The target is type II secretion system protein H from Shewanellaceae.

Target sequence: MVTISIAAILLTVGAPSLNSLYQNTRADSGIKQIHQALYFARSHAISLGQNITVCPKNGSQCNNGKNNWKNGMIVFIDSDRNDVPDTPQSILIHVSAFHDKDIVQFNRAISIKFQPDGTTFGAAGTLTYCPDEADNESSKAVIINFAGRIRYSQDAVITCSTN

Starting nanobody, numbered sequentially along the chain: QVQLQESGGGLVQAGGSLRLSCAASGTTSRLDAMGWYRQAPGKERELVAGITDDGITDYADSVKSRFTISRDNAKNTVYLQMNSLKPEDTAVYYCAAALGRRSYADYWGQGTQVTVSS

Modelled complex:
Amino acid sequence: MVTISIAAILLTVGAPSLNSLYQNTRADSGIKQIHQALYFARSHAISLGQNITVCPKNGSQCNNGKNNWKNGMIVFIDSDRNDVPDTPQSILIHVSAFHDKDIVQFNRAISIKFQPDGTTFGAAGTLTYCPDEADNESSKAVIINFAGRIRYSQDAVITCSTN
Amino acid sequence: QVQLQESGGGLVQAGGSLRLSCAASGTTSRLDAMGWYRQAPGKERELVAGITDDGITDYADSVKSRFTISRDNAKNTVYLQMNSLKPEDTAVYYCAAALGRRSYADYWGQGTQVTVSS
């Protein structure tokens, strides 16, 4: 009796609930990877005393469009701040592309640079992960301020831009 | 060569207001970000407020709700409206700017003294 009742519940809500679970899992995982890469970059800018750049990638190079972050990221030493890894060995992290249906946006069309004091003057903004569509209720975001502090958004509604 | 000139500092009583201005010269390019740092005697320089060319703002927690940053992109000028000033706001205030689409401060002003008497 309990087994039949559990199966009936799963049949009535299973497919929509599983899709929402997958969306939430992707957004949680994706935004945590973004936060970890940014935190790593900031920490290493401070500890190494060097400029560290985080950017949406095309191979081993930056591709700084607002919506290009879905393709993954690189974190690299960028001594002259030109968005080009100084050498192949300057790349500290490769973050793999996210799910190809997902939207991953930074609200600025620039790289994110951490200075040796940990600040990211001028790159203040929001990185947003929206699974499948821009207004998905599972969307997550991180906020970067001018001081270089990286925090998860606590906003009740998180959306990506459709522009 | 970009040059930043601060103005509007001075002596004010606690609870008063000041408006700082910073004008950039020596460039025809729009500055991507402008902002204010301050340094009190014996303390590290700290970010007070910043603003991007598309209007994203950020404030230190200690000045949030009391200070307002704004900019005039046509004049390459940033303003800091400082209300409800406290003695602990006493510092030299430095204008900072980033040229182009940079995410770091390239240029600094000479600073302007703000003194808040109790």

Every structure and effect described here comes from a computational prediction of the interface, not from a measurement.

## Design 1: Gly50→Leu, Ala96→Asn

Put simply, Gly50→Leu with Ala96→Asn is predicted to make the binder stick less tightly. In the starting nanobody, our first template, Gly50 grazes target Phe146 and Ala96 rests against target Phe121. The variant has no reliable pose. Larger side chains may crowd these rings, though the two effects can't be separated.

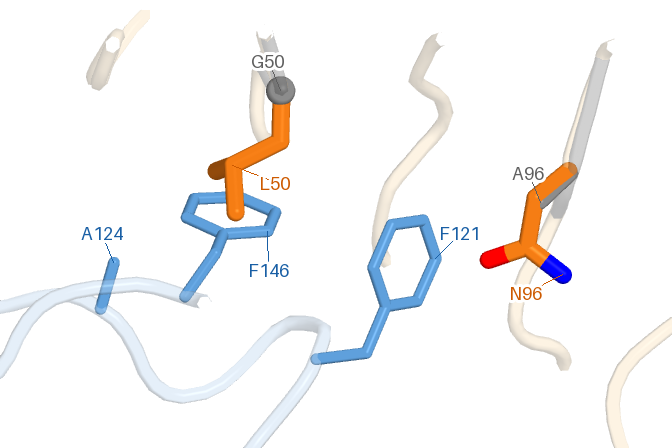
Gly50→Leu and Ala96→Asn laid onto the template's pose, with old side chains gray, new ones orange, and target Phe121, Ala124 and Phe146 blue. Dashes in these pictures mark polar contacts in a single prediction; the discussion ignores those that don't recur across predictions.

## Design 2: Gly50→Arg

Binding-wise, the Gly50→Arg variant is predicted to be impaired. This time position 50 changes alone, and again no convincing pose emerges. There is probably little room for a large side chain beside target Phe146, and the template keeps its glycine.

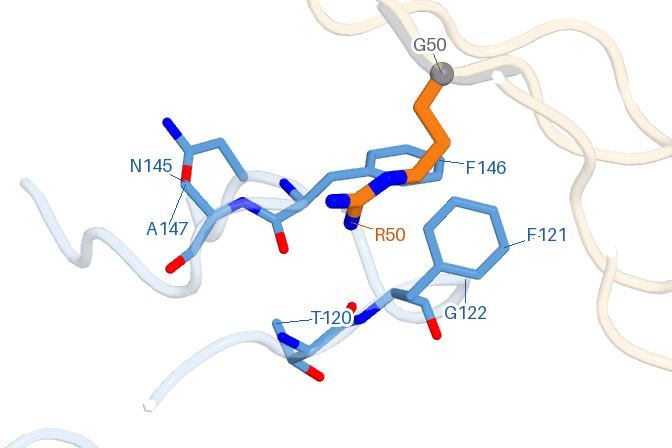
Gly50→Arg laid onto the template's pose, near target Phe121, Asn145 and Phe146.

## Design 3: Tyr104→Phe

Tyr104→Phe is expected to leave the binder about as potent at binding as the template. Either ring lies against target Arg81, Lys113 and Gln115, although a backbone hydrogen bond to target Phe121 drops out. The hydroxyl seems dispensable here, but with nothing gained, Tyr104 stays.

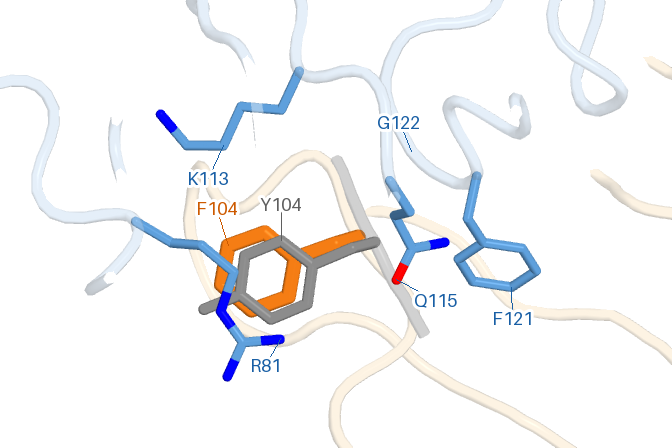
Tyr104→Phe beside target Arg81, Lys113 and Gln115.

## Design 4: Ser103→Tyr

Here's what Ser103→Tyr does to this binder: it greatly raises predicted affinity. The serine, in the CDR3 loop, hydrogen-bonds to the backbone of target Lys113 and touches Ala123. Tyrosine instead hydrogen-bonds to target Arg108 and covers Ile110, Gly122 and Ala123. A broad ring with a polar tip plausibly suits this largely nonpolar patch edged by a charge.

Nearby, binder Arg102 and Tyr104 gain hydrogen bonds to target Arg81 and Thr53, respectively, while binder Asp32 loses its salt bridge to target Arg108. This design becomes the template.

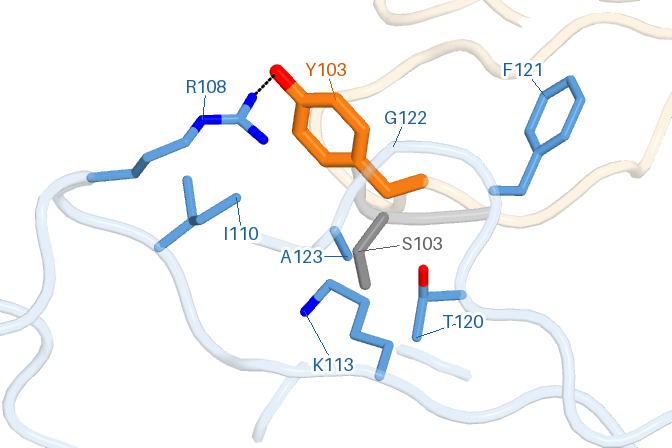
Ser103→Tyr among target Arg108, Ile110, Gly122 and Ala123.

## Design 5: Gly35→Ile

Put simply, Gly35→Ile makes the modelled binder stick far less tightly. Gly35, in CDR1, only brushes target Phe121, whereas isoleucine presses against both Phe121 and Phe146. Elsewhere, though, binder Ala33 leaves target Phe121, Tyr103 leaves target Ala123, and Arg102 loses its hydrogen bond. In this template, the added bulk may unsettle other contacts, and it isn't kept.

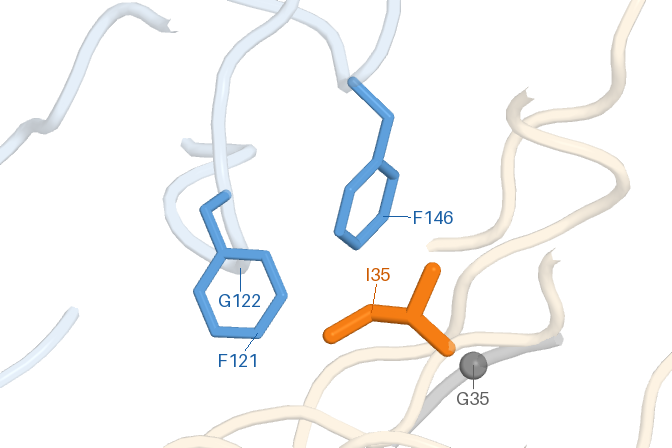
Gly35→Ile near target Phe121 and Phe146, with the template laid onto the new pose.

## Design 6: Asp54→Pro, Asp58→Leu, Tyr103→Arg

Predicted binding is severely impaired with Asp54→Pro, Asp58→Leu and Tyr103→Arg. In the template's CDR2, Asp54 forms a salt bridge with target Arg108, and Asp58 hydrogen-bonds to the backbone of target Phe146. Neither new side chain can do those jobs, and the ring at 103 goes too. With no trustworthy pose, the blame can't be divided.

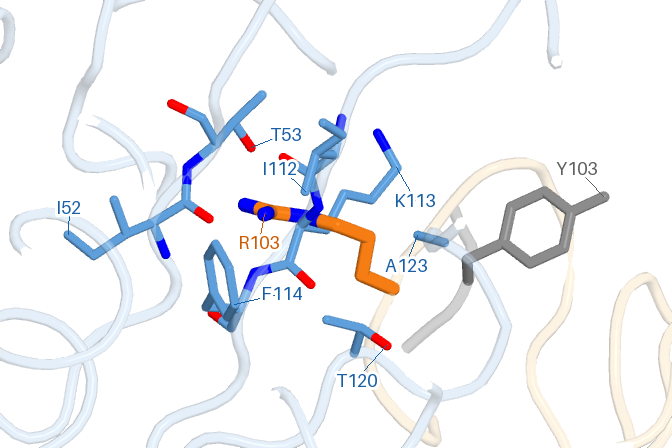
Tyr103→Arg laid onto the template's pose, near target Lys113, Thr120 and Ala123.

## Design 7: Ile56→Asp, Arg102→Pro, Tyr103→His

Together, Ile56→Asp, Arg102→Pro and Tyr103→His are expected to render the binder far less potent at binding than the template. Beforehand, Ile56 leans on target Arg108 and Phe146, Arg102 holds target Arg81, and Tyr103 covers the patch around target Ile110. The binder now shifts, and none of the replacements keeps a lasting contact. Losing several footholds at once likely explains the drop.

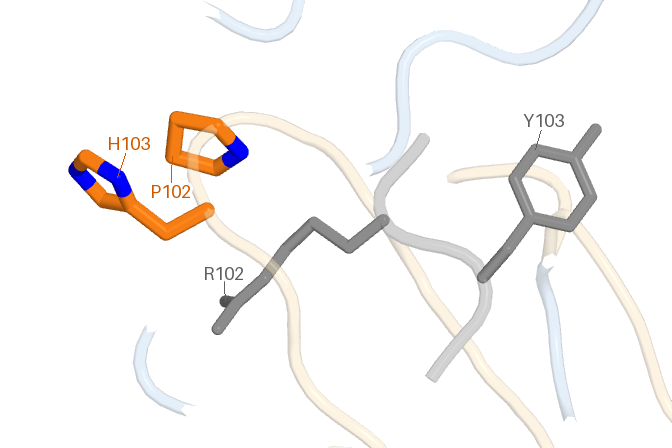
Tyr103→His and Arg102→Pro, with the template laid onto the new pose and no target residue close enough to draw.

## Design 8: Met34→Leu, Arg102→Leu, Tyr104→Asn

Here's what Met34→Leu, Arg102→Leu and Tyr104→Asn do: they sharply lower computed affinity. Met34 hardly reaches target Phe121, but Arg102 and Tyr104 both engage target Arg81, and Tyr104 also meets target Asn51, Thr53, Lys113 and Gln115. That makes the CDR3 substitutions the likelier culprits, though the variant's pose is too uncertain to tell.

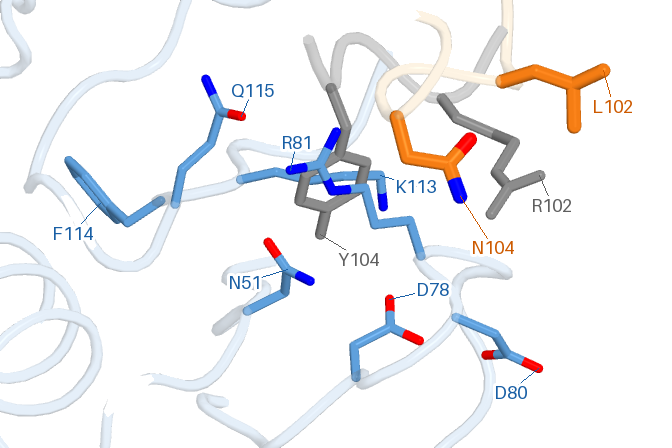
Tyr104→Asn and Arg102→Leu near target Asn51, Arg81, Lys113 and Gln115.

## Design 9: Thr57→Lys

Put simply, with Thr57→Lys the binder is predicted to stick about as before. Neither residue makes lasting contact with the target, although both neighbors in CDR2 do. The side chain probably faces solvent, where a charge is easily accommodated. The template keeps Thr57.

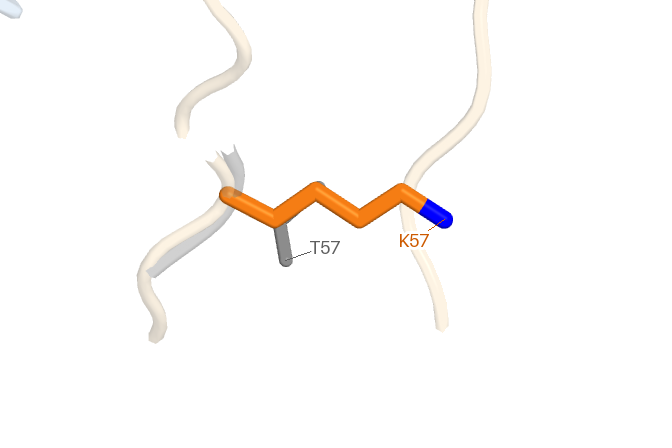
Thr57→Lys, with no target residue near enough to show.

## Design 10: Gly50→Trp, Ala97→Glu, Tyr103→Ser

Binding-wise, the variant with Gly50→Trp, Ala97→Glu and Tyr103→Ser is predicted to be badly impaired. It can't be placed confidently, and each substitution is suspect. Tryptophan adds bulk beside target Phe146, glutamate brings a charge where alanine skims target Phe121, and serine undoes the substitution from design 4.

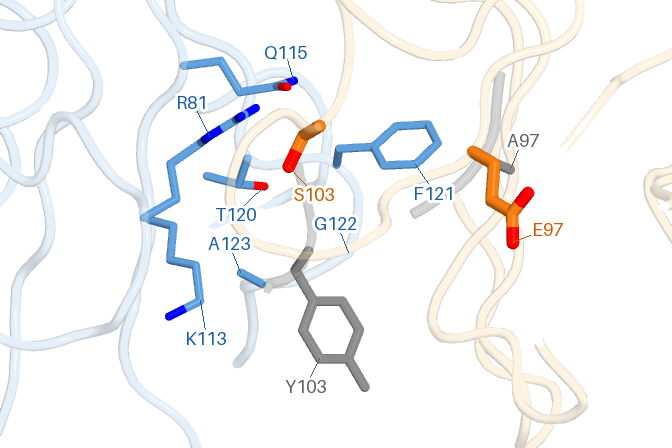
Tyr103→Ser and Ala97→Glu laid onto the template's pose, near target Lys113, Phe121 and Ala123.

## Design 11: Asp54→Glu, Asp58→Met

Asp54→Glu with Asp58→Met is expected to make this a much weaker binder than the template. Glutamate keeps the charge that pairs with target Arg108 but is longer, while methionine is ill-suited to hydrogen-bond with the backbone of target Phe146. The second change looks more disruptive chemically, but neither is tested alone, and there is no dependable pose to inspect.

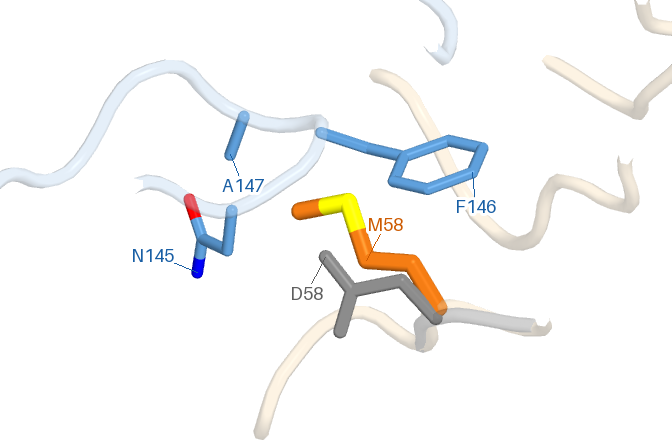
Asp58→Met laid onto the template's pose, beside target Asn145, Phe146 and Ala147.

## Design 12: Leu31→Phe, Thr57→Ala, Tyr103→Gly

Here's what Leu31→Phe, Thr57→Ala and Tyr103→Gly do: they cut predicted affinity steeply. Positions 31 and 57 have no stable target contact before or after. Glycine at 103 merely skims the surface, giving up the hydrogen bond to target Arg108 and the packing against Ile110. The missing tyrosine is the most plausible cause.

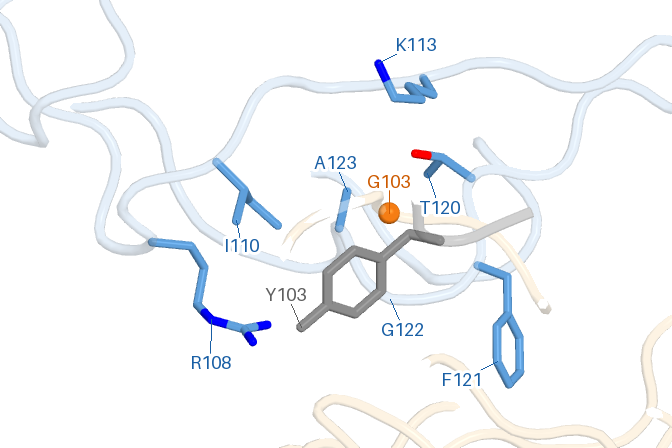
Tyr103→Gly with target Arg108, Ile110, Gly122 and Ala123.

## Design 13: Asp58→Leu, Ala98→Gly

Put simply, Asp58→Leu with Ala98→Gly is predicted to loosen the binder's grip greatly. Leucine can't supply aspartate's hydrogen bond to target Phe146, and glycine removes a methyl group that touches target Phe121. As in the other designs that replace Asp58, no reliable pose appears, which points to that residue without isolating it. Design 4 is still the template.

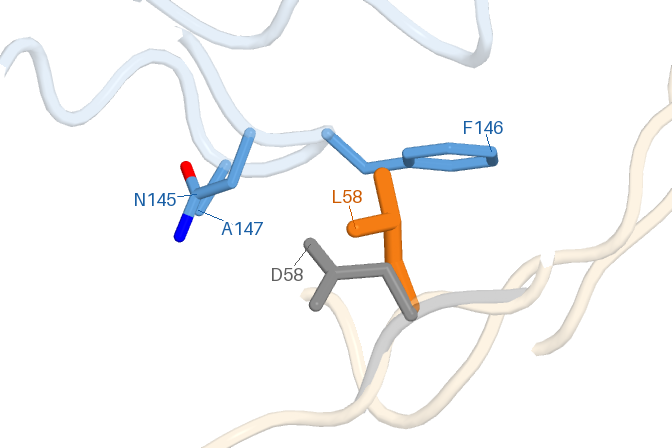
Asp58→Leu laid onto the template's pose, beside target Asn145, Phe146 and Ala147.

## Design 14: Leu31→Phe, Gly35→Ile, Ile56→Leu

Binding-wise, the variant with Leu31→Phe, Gly35→Ile and Ile56→Leu is predicted to be improved, and it becomes the template. Phe31 has no steady partner, Ile35 nestles against target Phe121 and Phe146, and Leu56 keeps isoleucine's contacts with target Arg108 and Phe146.

Gly35→Ile alone fares very poorly, so context matters. Here binder Ala33 and Tyr103 keep the contacts they lose in design 5. The accompanying substitutions may help Ile35 fit, but the contacts don't reveal how.

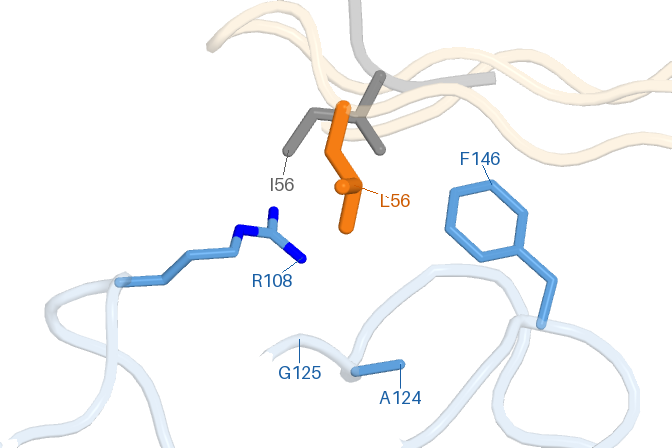
Ile56→Leu near target Arg108, Ala124 and Phe146.

## Design 15: Ser29→Arg, Ala98→Gly

Ser29→Arg with Ala98→Gly is expected to render the binder more potent at binding than the template, and both are kept. Their own contacts don't explain why: position 29 has no lasting partner either way, and Gly98 touches target Phe121 less than alanine does. Binder Asp53 does gain a salt bridge to target Arg108, so the benefit may be indirect.

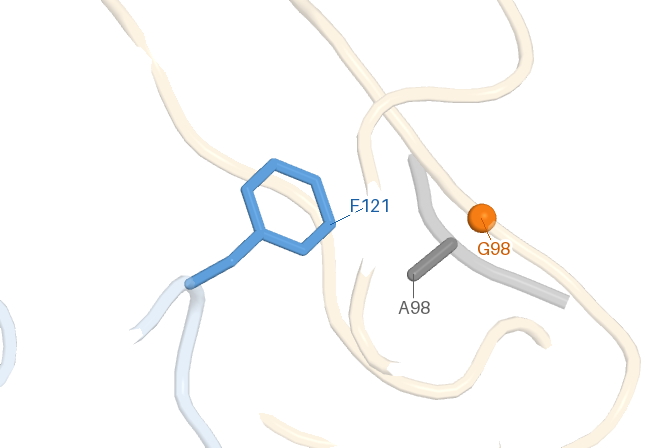
Ala98→Gly beside target Phe121.

## What this target wants

Design 15 is the best overall, with a confidently modelled interface and far better predicted binding than the starting nanobody. It carries Ser29→Arg, Leu31→Phe, Gly35→Ile, Ile56→Leu, Ala98→Gly and Ser103→Tyr.

Final sequence: QVQLQESGGGLVQAGGSLRLSCAASGTTRRFDAMIWYRQAPGKERELVAGITDDGLTDYADSVKSRFTISRDNAKNTVYLQMNSLKPEDTAVYYCAAGLGRRYYADYWGQGTQVTVSS

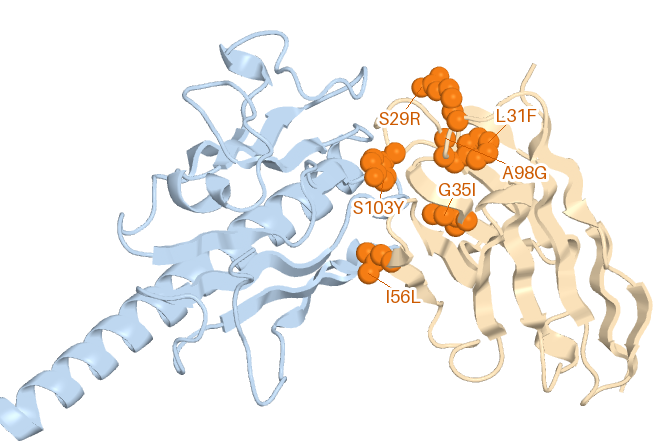
The whole final complex, with the target pale blue, the binder pale orange and the substituted side chains as orange spheres.

The predictions favor a nonpolar cradle for two target rings: binder Ala33, Ile35, Ala96 and Ala105 against Phe121, and binder Leu47 and Leu56 against Phe146. They strongly favor tyrosine at 103, covering target Ile110, Gly122 and Ala123 while hydrogen-bonding to Arg108.

Around this core, the favored design uses aspartates: Asp53 and Asp54 pair with target Arg108, Asp61 pairs with target Arg149, and Asp58 holds the backbone of target Phe146. Binder Arg102 and an aromatic ring at 104 engage target Arg81.

The predictions argue against large residues at position 50 and, on evidence from combined substitutions, against replacing Asp58 or Tyr103. They also caution against adding bulk just to gain contacts, since Ile35 reaches both target rings in two designs yet is favored only alongside other substitutions.